The target is RutD from Streptomyces, an aminoacrylate hydrolase that belongs to a bacterial pathway for breaking down pyrimidines. The binder is a minibinder of 63 residues, edited in steps, with each new version compared with the best one before it, called the parent sequence. All structures and outcomes here were computed, and none was measured in an experiment.

Target sequence: MITYDNRGVGASGGSTPDTIEAMARDTVLFIRALGFDRVDLLGLSMGGFIAQVIAAEEPDLVRKLILAGTGPAGGPGIDRVTSVTVQDMLKATLRRKEPKHYLFFTRTEGGQRAAREFLARLKERTDDRDKAISVPSFRAQLKAIKRWGRSAPQDLSRIQQPVLVANGESDRMVPSVHTIDLAARLPRGELEPLYPDAGHGGIFQHHDRFVPRALAFLEP

Starting design: MSRVLAILFFSLADADPDDPGGLYLVTVDEDRITYYRPDGDRAAPIEPEVLELVRSFLERMRR

A model of the two together, with the target as the first chain:
Amino acid sequence: MITYDNRGVGASGGSTPDTIEAMARDTVLFIRALGFDRVDLLGLSMGGFIAQVIAAEEPDLVRKLILAGTGPAGGPGIDRVTSVTVQDMLKATLRRKEPKHYLFFTRTEGGQRAAREFLARLKERTDDRDKAISVPSFRAQLKAIKRWGRSAPQDLSRIQQPVLVANGESDRMVPSVHTIDLAARLPRGELEPLYPDAGHGGIFQHHDRFVPRALAFLEP
Amino acid sequence: MSRVLAILFFSLADADPDDPGGLYLVTVDEDRITYYRPDGDRAAPIEPEVLELVRSFLERMRR
């Protein structure tokens, strides 16, 4: 039986952290407060930046790591996520025609068809509502991404866990070259072959390939 | 024994004052999916794309 149990954990008020390192510390505290002392960890996009810090700084918490649509600290081009994301969100907001999720797909005919199919599935599953972006929280998130991209190059040798790395071949938000670089530089990195005609949303577009690969990787 | 997969997503913040955005933690075991938000004030809906992916994991884990 598939069931959903939606529970919250109490939190202090305050501003959104604006570094990946602060977000990682908060995440570790949250995982431990829920009573988990060892997990397999999947990090997507910025969650992948956070997951890398957790795996390096809390090795006993993370058994195996999966990194999707992400890149290392200091990876060239990561700081450009700020300008691409802001420009495309402003365009979508002004035109009120394209959800932000189109950033996850290629601009080819095939990629745009995949984006439309993905968004159609989302509408079937959720209330259809456009929301304005919270500017202060959005700025903190983008600042954290920019700082990550402008940091000194990460010492990936500190991540000793097995790591599966995945992305589409044409990620416009976090350049796909970083997926190859992570897999090659991580001591126990494994590369999922990049998904053709797919971008930042590659694991969603190709979930029929990604999920079985990830489950095989997570086997003892 | 159930396996725990923790999935880290980072939703871009919304203007909704009751939904500050942020990190989702999702755990998956053989019989159910449980997800949590760090803000903790109340249960909030998981991003639909995340839910679709988690359903795919659960369906394949039941085999």
């Amino acid at each position: 039986m598939i069931t959903y149990d939606n529970r919250g954990v109490g939190a202090s008020g305050g501003s959104t952290p604006d570094t990946i390192e602060a977000m990682a510390r908060d995440t570790v505290l949250f995982i431990r407060a829920l009573g988990f002392d060892r997990v397999d960890l999947l990090g997507l996009s910025m969650g992948g930046f956070i997951a890398q810090v957790i795996a390096a700084e809390e090795p006993d918490l993370v058994r195996k790591l999966i990194l999707a649509g992400t890149g290392p600290a200091g990876g060239p081009g990561i700081d450009r996520v700020t300008s691409v994301t802001v420009q495309d969100m402003l365009k979508a907001t002004l035109r009120r025609k394209e959800p932000k999720h189109y950033l996850f797909f290629t601009r080819t005919e095939g990629g745009q068809r995949a984006a439309r199919e993905f968004l159609a599935r989302l509408k079937e599953r959720t209330d259809d509502r456009d929301k304005a972006i919270s500017v202060p929280s959005f700025r903190a998130q983008l600042k954290a991404i920019k700082r990550w991209g402008r940091s000194a190059p990460q010492d990936l040798s500190r991540i000793q866990q097995p790591v599966l790395v995945a992305n589409g071949e044409s990620d416009r938000m976090v350049p796909s070259v970083h997926t190859i670089d992570l897999a090659a530089r991580l001591p126990r990195g494994e590369l999922e072959p990049l998904y053709p005609d797919a971008g930042h949303g590659g694991i969603f577009q190709h979930h029929d390939r990604f999920v079985p690969r990830a489950l095989a990787f997570l086997e003892p | 024994m159930s396996r725990v997969l923790a999935i880290l997503f980072f939703s871009l913040a919304d203007a909704d004052p009751d939904d500050p955005g942020g990190l989702y933690l999702v755990t998956v075991d053989e019989d159910r999916i449980t997800y949590y938000r760090p803000d903790g004030d109340r249960a909030a809906p998981i991003e639909p794309e995340v839910l679709e992916l988690v359903r795919s994991f659960l369906e394949r884990m039941r085999r």

The modelled site on the target has three parts. One is an exposed strand, D40 to L44, with greasy residues such as F30, F36 and I50 nearby. The second is a helical region, F204 to L218, also largely greasy. The third is a rim that carries positive charge at K100, R121 and K131. In the starting model, the binder's first strand ran along the target's strand and shared backbone hydrogen bonds with it. The binder's only helix lay against the helical region, and the loop after its first strand reached toward K131 to F138.

## Step 1: A6->I, T27->V and P45->R

This trio of edits is predicted to improve binding, and it became the parent sequence. Position 6 is in the binder's first strand. A6 touched the target's V39, and I6 reached I31 and L41 as well while keeping the backbone hydrogen bonds to D40 and L42. V27, in the second strand, stayed against F36 as T27 had. R45, in a loop, only grazed Y4, where P45 had touched nothing. The larger greasy side chain at position 6 probably helped, though the edits were not tested apart.

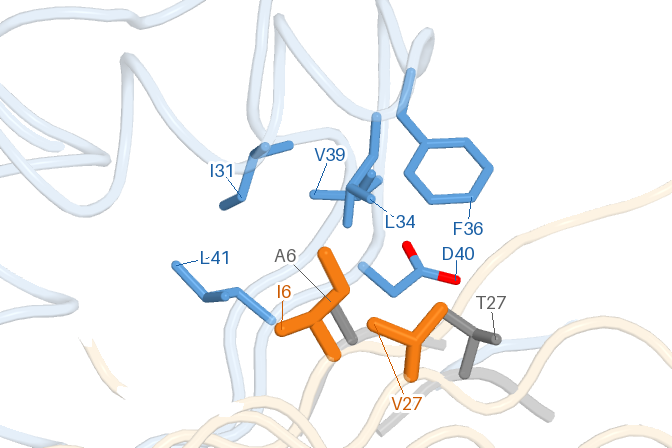
A6->I and T27->V beside the target's I31, V39, L41 and F36, with the old side chains in gray, the new ones in orange and the target's residues in blue. The close-ups each come from a single predicted structure, whose polar contacts are dashed; the text follows the consensus of the predictions, so the two can differ.

## Step 2: L12->A and A13->F

With these two edits, predicted binding is stronger, and both were carried forward. They sit side by side in the loop after the first strand. L12 had made light contact with the target's F138, Q141 and M173, and A12 kept only F138. At position 13, both the old alanine and the new phenylalanine met I133. Phenylalanine offers more greasy surface to that isoleucine, which may be the benefit, but the contact lists alone don't settle it.

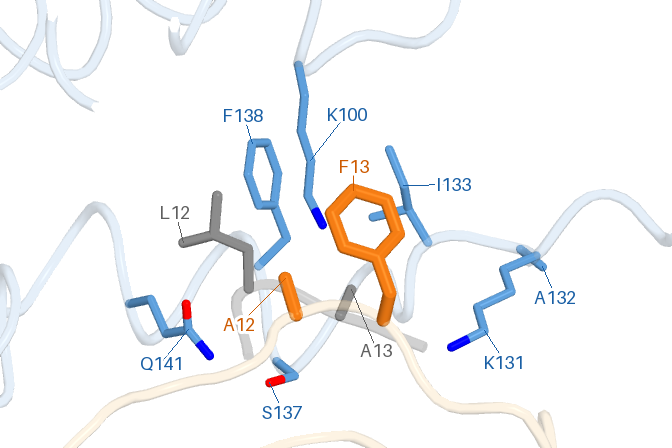
L12->A and A13->F near the target's I133, S137 and F138.

## Step 3: L23->K and E47->Q

The edited design is expected to be a weaker binder, so the parent sequence stayed as it was. L23, in the second strand, had rested against the target's I50. K23 lost that contact and only brushed T16, P17 and M23. In the loop before the helix, E47 had formed a salt bridge with the target's K100, and the uncharged Q47 touched nothing. One edit gave up a greasy contact and the other a charge pair, and either loss could account for the drop.

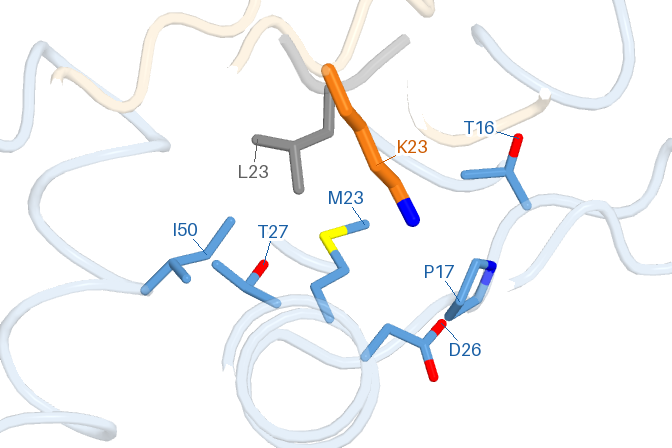
L23->K near the target's M23, T16, P17 and I50.

## Step 4: R3->M, F13->W and L23->I

This combination is predicted to impair binding, and it was not kept. R3, near the start of the binder, had sat close to the like-charged R63 of the target, and M3 made only slight contact with R63 and D40. W13 still met I133 and added K100, L103 and F138. I23 held on to I50, as leucine had. On paper the contacts grew, so they don't explain the result. Extra contact at position 13 was evidently not enough to carry the set.

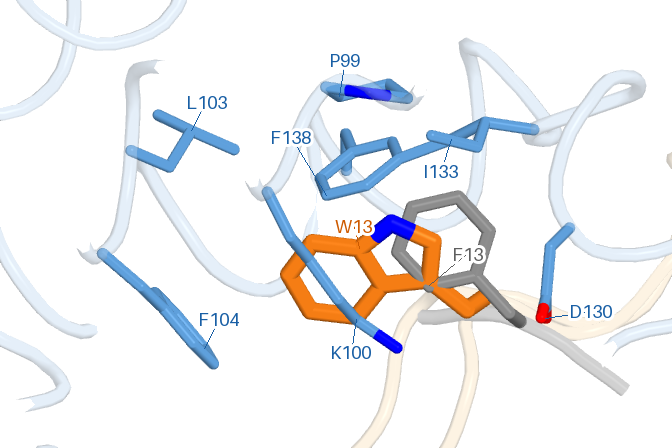
F13->W among the target's K100, L103, I133 and F138.

## Step 5: L25->S

This single edit is predicted to boost binding, and S25 joined the parent sequence. Position 25 is in the second strand, where L25 had lain against the target's F30. The smaller, polar serine made only faint contact with the same residue. The contacts don't explain why less contact scored better, but because the edit was made alone, the gain belongs to it.

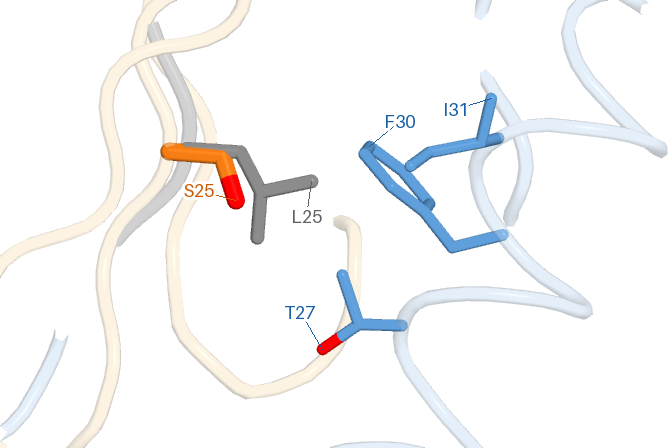
L25->S beside the target's F30, with T27 and I31 nearby.

## Step 6: D14->Q and L53->H

Together these edits are expected to make a much weaker binder, and the parent sequence was left unchanged. D14, in the loop, had lightly touched the target's K131. L53, in the helix, had sat against F204 and F210. The edited design gave no reliable model of the complex, so its new contacts can't be read. Histidine is more polar than leucine and may suit two phenylalanines less well, but the loss can't be assigned to either edit.

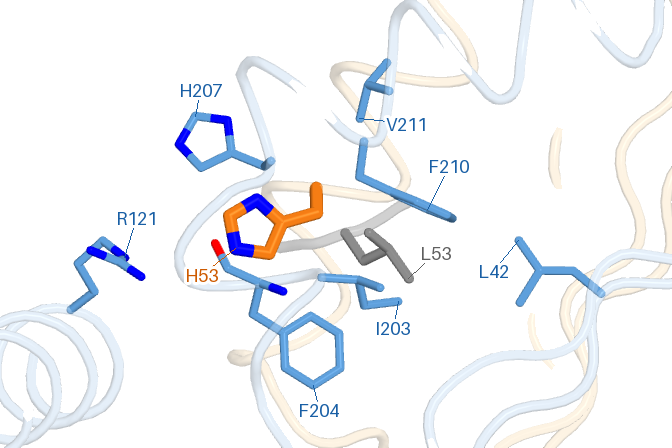
L53->H near the target's F204 and F210.

## Step 7: F10->Y, A15->D and R60->E

Predicted binding is stronger with this set, which became the new parent sequence. At the end of the first strand, F10 had touched the target's M23, M46 and Q141. Y10 kept all three, added S137, and formed a side-chain hydrogen bond to the backbone of S137. D15, in the loop, moved from S134 to a light contact with the positively charged K131. E60, in the helix, kept V211 and P212 and gained L215. The new hydrogen bond is a likely contributor, but the edits were not separated.

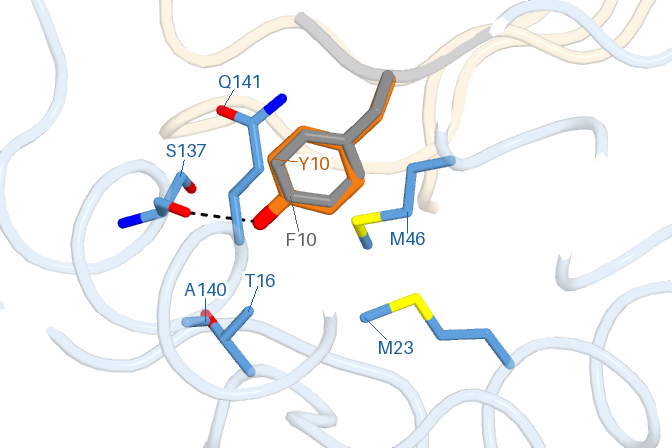
F10->Y near the target's M23, M46, S137 and Q141.

## Step 8: L8->M and F9->E

This pair is predicted to diminish binding by a large margin, and it was dropped. Both residues are in the middle of the first strand. M8 kept the backbone hydrogen bonds to the target's L42 and L44 and touched more greasy residues than L8 had, including L41, I50, A51 and I54. E9 stayed against L44, as F9 had. The contact count doesn't explain the fall. One possible reason is that E9 set a charge against a greasy leucine.

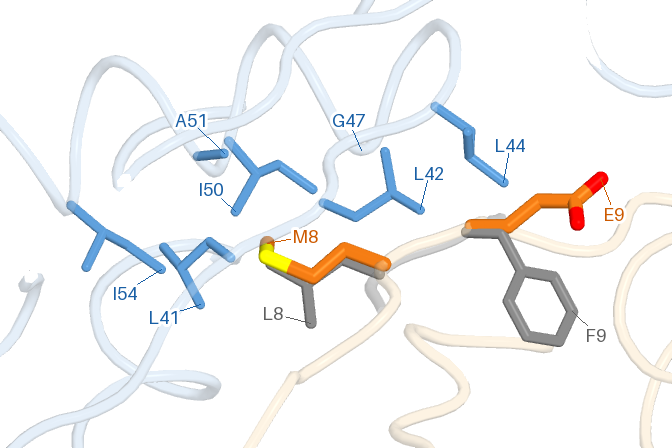
L8->M and F9->E along the target's L41, L42, L44, G47 and I50.

## Step 9: V4->P and D19->F

The two edits are predicted to improve binding, and they were carried forward. V4 comes just before the first strand, where it met the target's F36 and V39 and shared a backbone hydrogen bond with D40. P4 kept all of this. Position 19, in a loop, had no steady contact with the target as either aspartate or phenylalanine. With the direct contacts essentially the same, the source of the gain remains unclear.

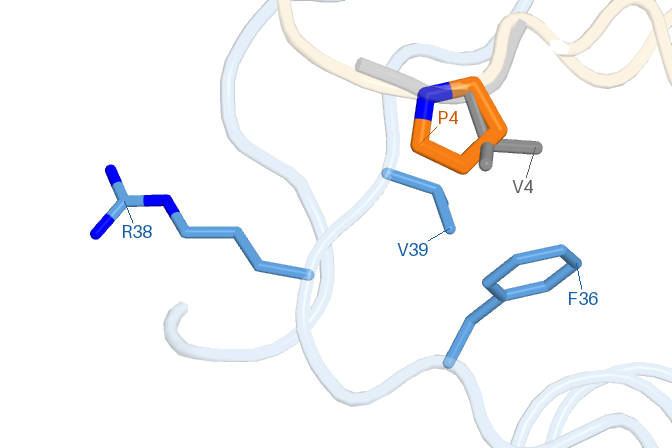
V4->P against the target's F36 and V39, with R38 nearby.

## Step 10: Y36->P, P48->E and E52->D

As a set, these edits are expected to give a far weaker binder, and the parent sequence held. Y36, in the third strand, had rested against the target's F30 and L34, and P36 touched neither. In the helix, E48 kept L122 and added T126, while D52 kept its salt bridge with R121 and gained another with R125. The binder also shifted in the model. Since the helix contacts held up, the lost aromatic contact at position 36 is the likelier weakness, though this was not tested alone.

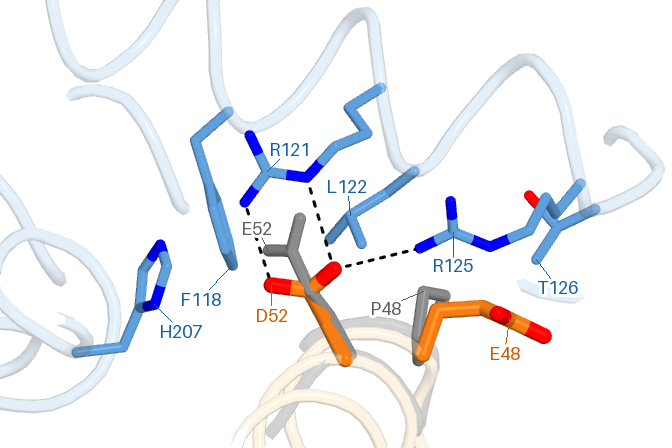
P48->E and E52->D near the target's R121, L122, R125 and T126.

## Step 11: R3->K, F13->R and L53->S

This trio is predicted to impair binding severely, and none of it was kept. K3 only lightly touched the target's R38, D40 and R63, where R3 had lain against R63. F13 had met I133, and R13 had no steady contact. S53 kept F204 but lost F210. Two greasy contacts were weakened or lost at once, which fits the result without showing which mattered more.

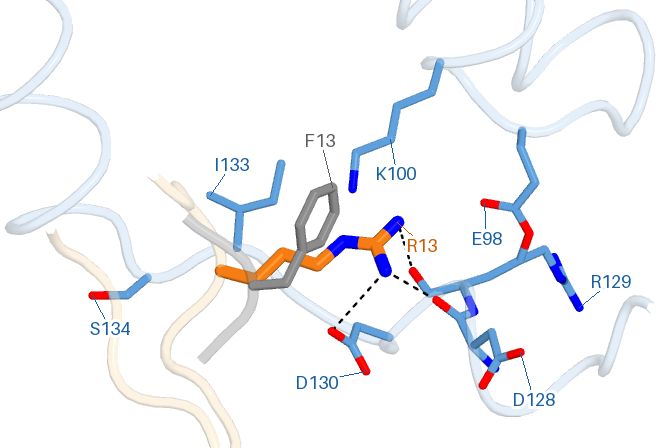
F13->R near the target's I133, S134 and K100.

## Step 12: V50->L, F57->Y and E60->D

With these three helix edits, predicted binding is much weaker, and the parent sequence remained. L50 grazed the target's L44 and F204 just as V50 had. F57 had touched L42, F210, V211, A214 and L215, whereas Y57 kept only V211 and L215 and added L218. D60, shorter than glutamate, lost P212. The largest change was at position 57, where the added polar group of tyrosine may fit poorly in greasy surroundings.

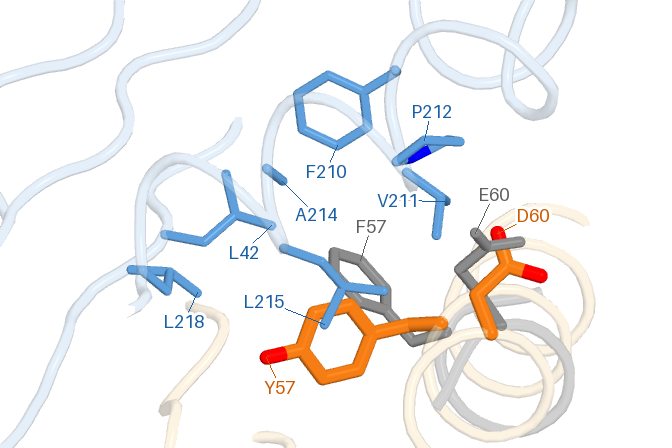
F57->Y and E60->D against the target's L42, F210, V211, A214 and L215.

## Step 13: I7->V, Y10->K and E49->F

The set is expected to be a much weaker binder and was discarded. V7, in the first strand, kept the target's L42 and L44. K10 kept M46 and Q141 but lost M23, S137 and the hydrogen bond to the backbone of S137. In the helix, F49 held F104, F118 and F204 and added F105, but gave up E49's salt bridge with K100. The lost polar partnerships at positions 10 and 49 are plausible causes, and they can't be told apart.

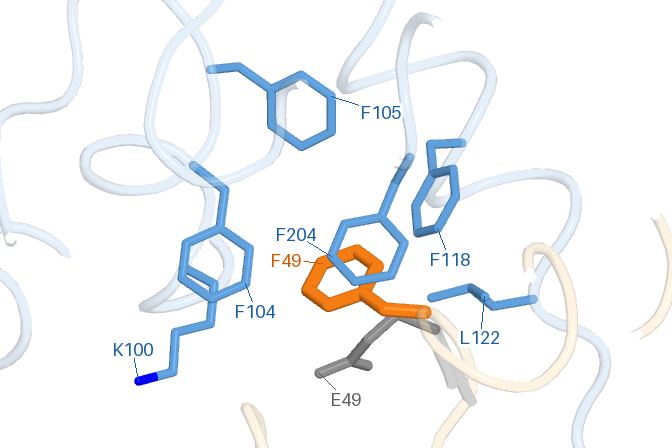
E49->F among the target's K100, F104, F105, F118 and F204.

## Step 14: F13->L, D15->A and S56->A

Predicted binding is about unchanged with these edits, and the parent sequence stayed in place. L13 kept the target's I133 and added K100. A15 sat against S134, where D15 had lightly touched A132. In the helix, A56 still met H207 but lost the hydrogen bond that S56 had made to it. The set as a whole was tolerated, perhaps because leucine is also greasy enough for I133.

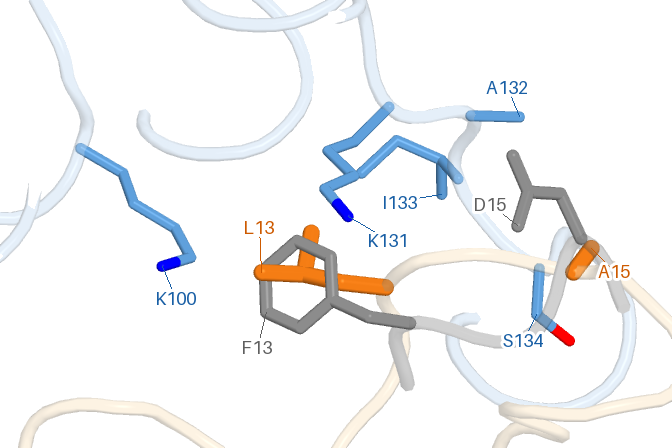
F13->L and D15->A near the target's K100, I133, A132 and S134.

## Step 15: R3->Q

This edit, made alone, is predicted to leave binding much as it was, and it was not carried forward. R3 had lain against the target's R63, an arrangement that put two positive charges close together. Q3 still touched R63 and added V39. Removing the like charge might have been expected to help, but no clear gain appeared, so that clash probably costs little in the model.

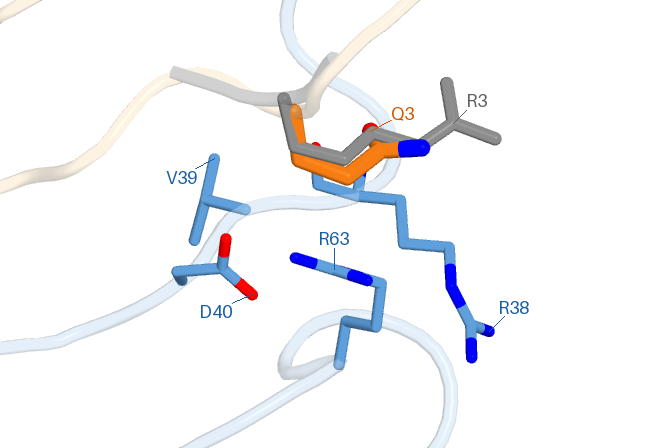
R3->Q beside the target's V39 and R63.

## Step 16: L5->W, I6->T and D39->Q

Together these edits are predicted to weaken binding greatly, and they were not kept. In the first strand, L5 had met the target's D40, L41 and L218, and W5 kept only D40. I6 had touched I31, V39 and L41, while T6 kept only L41 and lost the backbone hydrogen bond to L42. Q39, in a loop, grazed N6, where D39 had touched nothing. The smaller greasy surface at position 6 is a reasonable suspect, alongside the contacts lost at position 5.

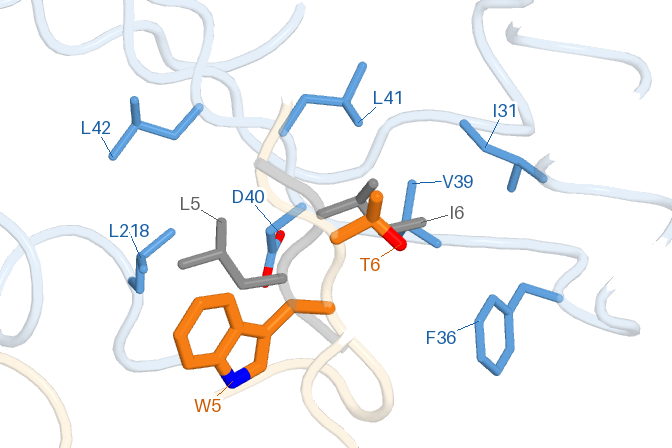
L5->W and I6->T along the target's I31, V39, D40, L41 and L218.

## The final design

The best design overall is the parent sequence from step 9, which none of the later edits displaced. It is predicted to bind far more strongly than the starting design, though whether it binds at all is unknown.

Final design: MSRPLIILFYSAFDDDPDFPGGLYSVVVDEDRITYYRPDGDRAARIEPEVLELVRSFLEEMRR

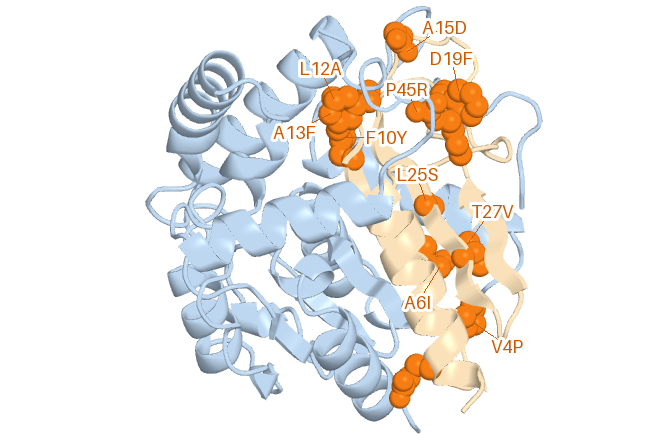
The whole final complex, with the target in pale blue, the binder in pale orange and the side chains that differ from the start as orange spheres.

## What this target wants from a binder

The predictions favor a greasy first strand along the target's D40 to L44. Leucine at 5 and isoleucine at 6 belonged to the best design, and the set that replaced both was much weaker. L8 and F9 also look worth keeping, though they were only changed together. At position 10, the predictions favor tyrosine, which can touch M23 and M46 and also hydrogen bond to the backbone of S137.

In the loop, position 13 seems to want a greasy side chain facing I133. Phenylalanine and leucine were both accepted, while the sets with tryptophan or arginine fared worse. L23 suits I50, and Y36 suits F30 and L34. Serine at 25 is the clearest single gain, even though its contacts don't explain it.

On the helix, L53 and F57 appear to anchor the binder against F204, F210 and their greasy neighbors. Every set that changed either one was much weaker. Acidic residues at 47 and 49 suit the positive charge of K100, and E52 pairs with R121.

The predictions advise against putting polar or charged side chains in the greasy positions, and against giving up the acids that face K100. They also caution that more contacts don't always mean stronger predicted binding. Position 3 looks more forgiving, since glutamine there changed little. Most edits were tested in groups, so apart from positions 3 and 25, these lessons are well-supported guesses rather than isolated effects.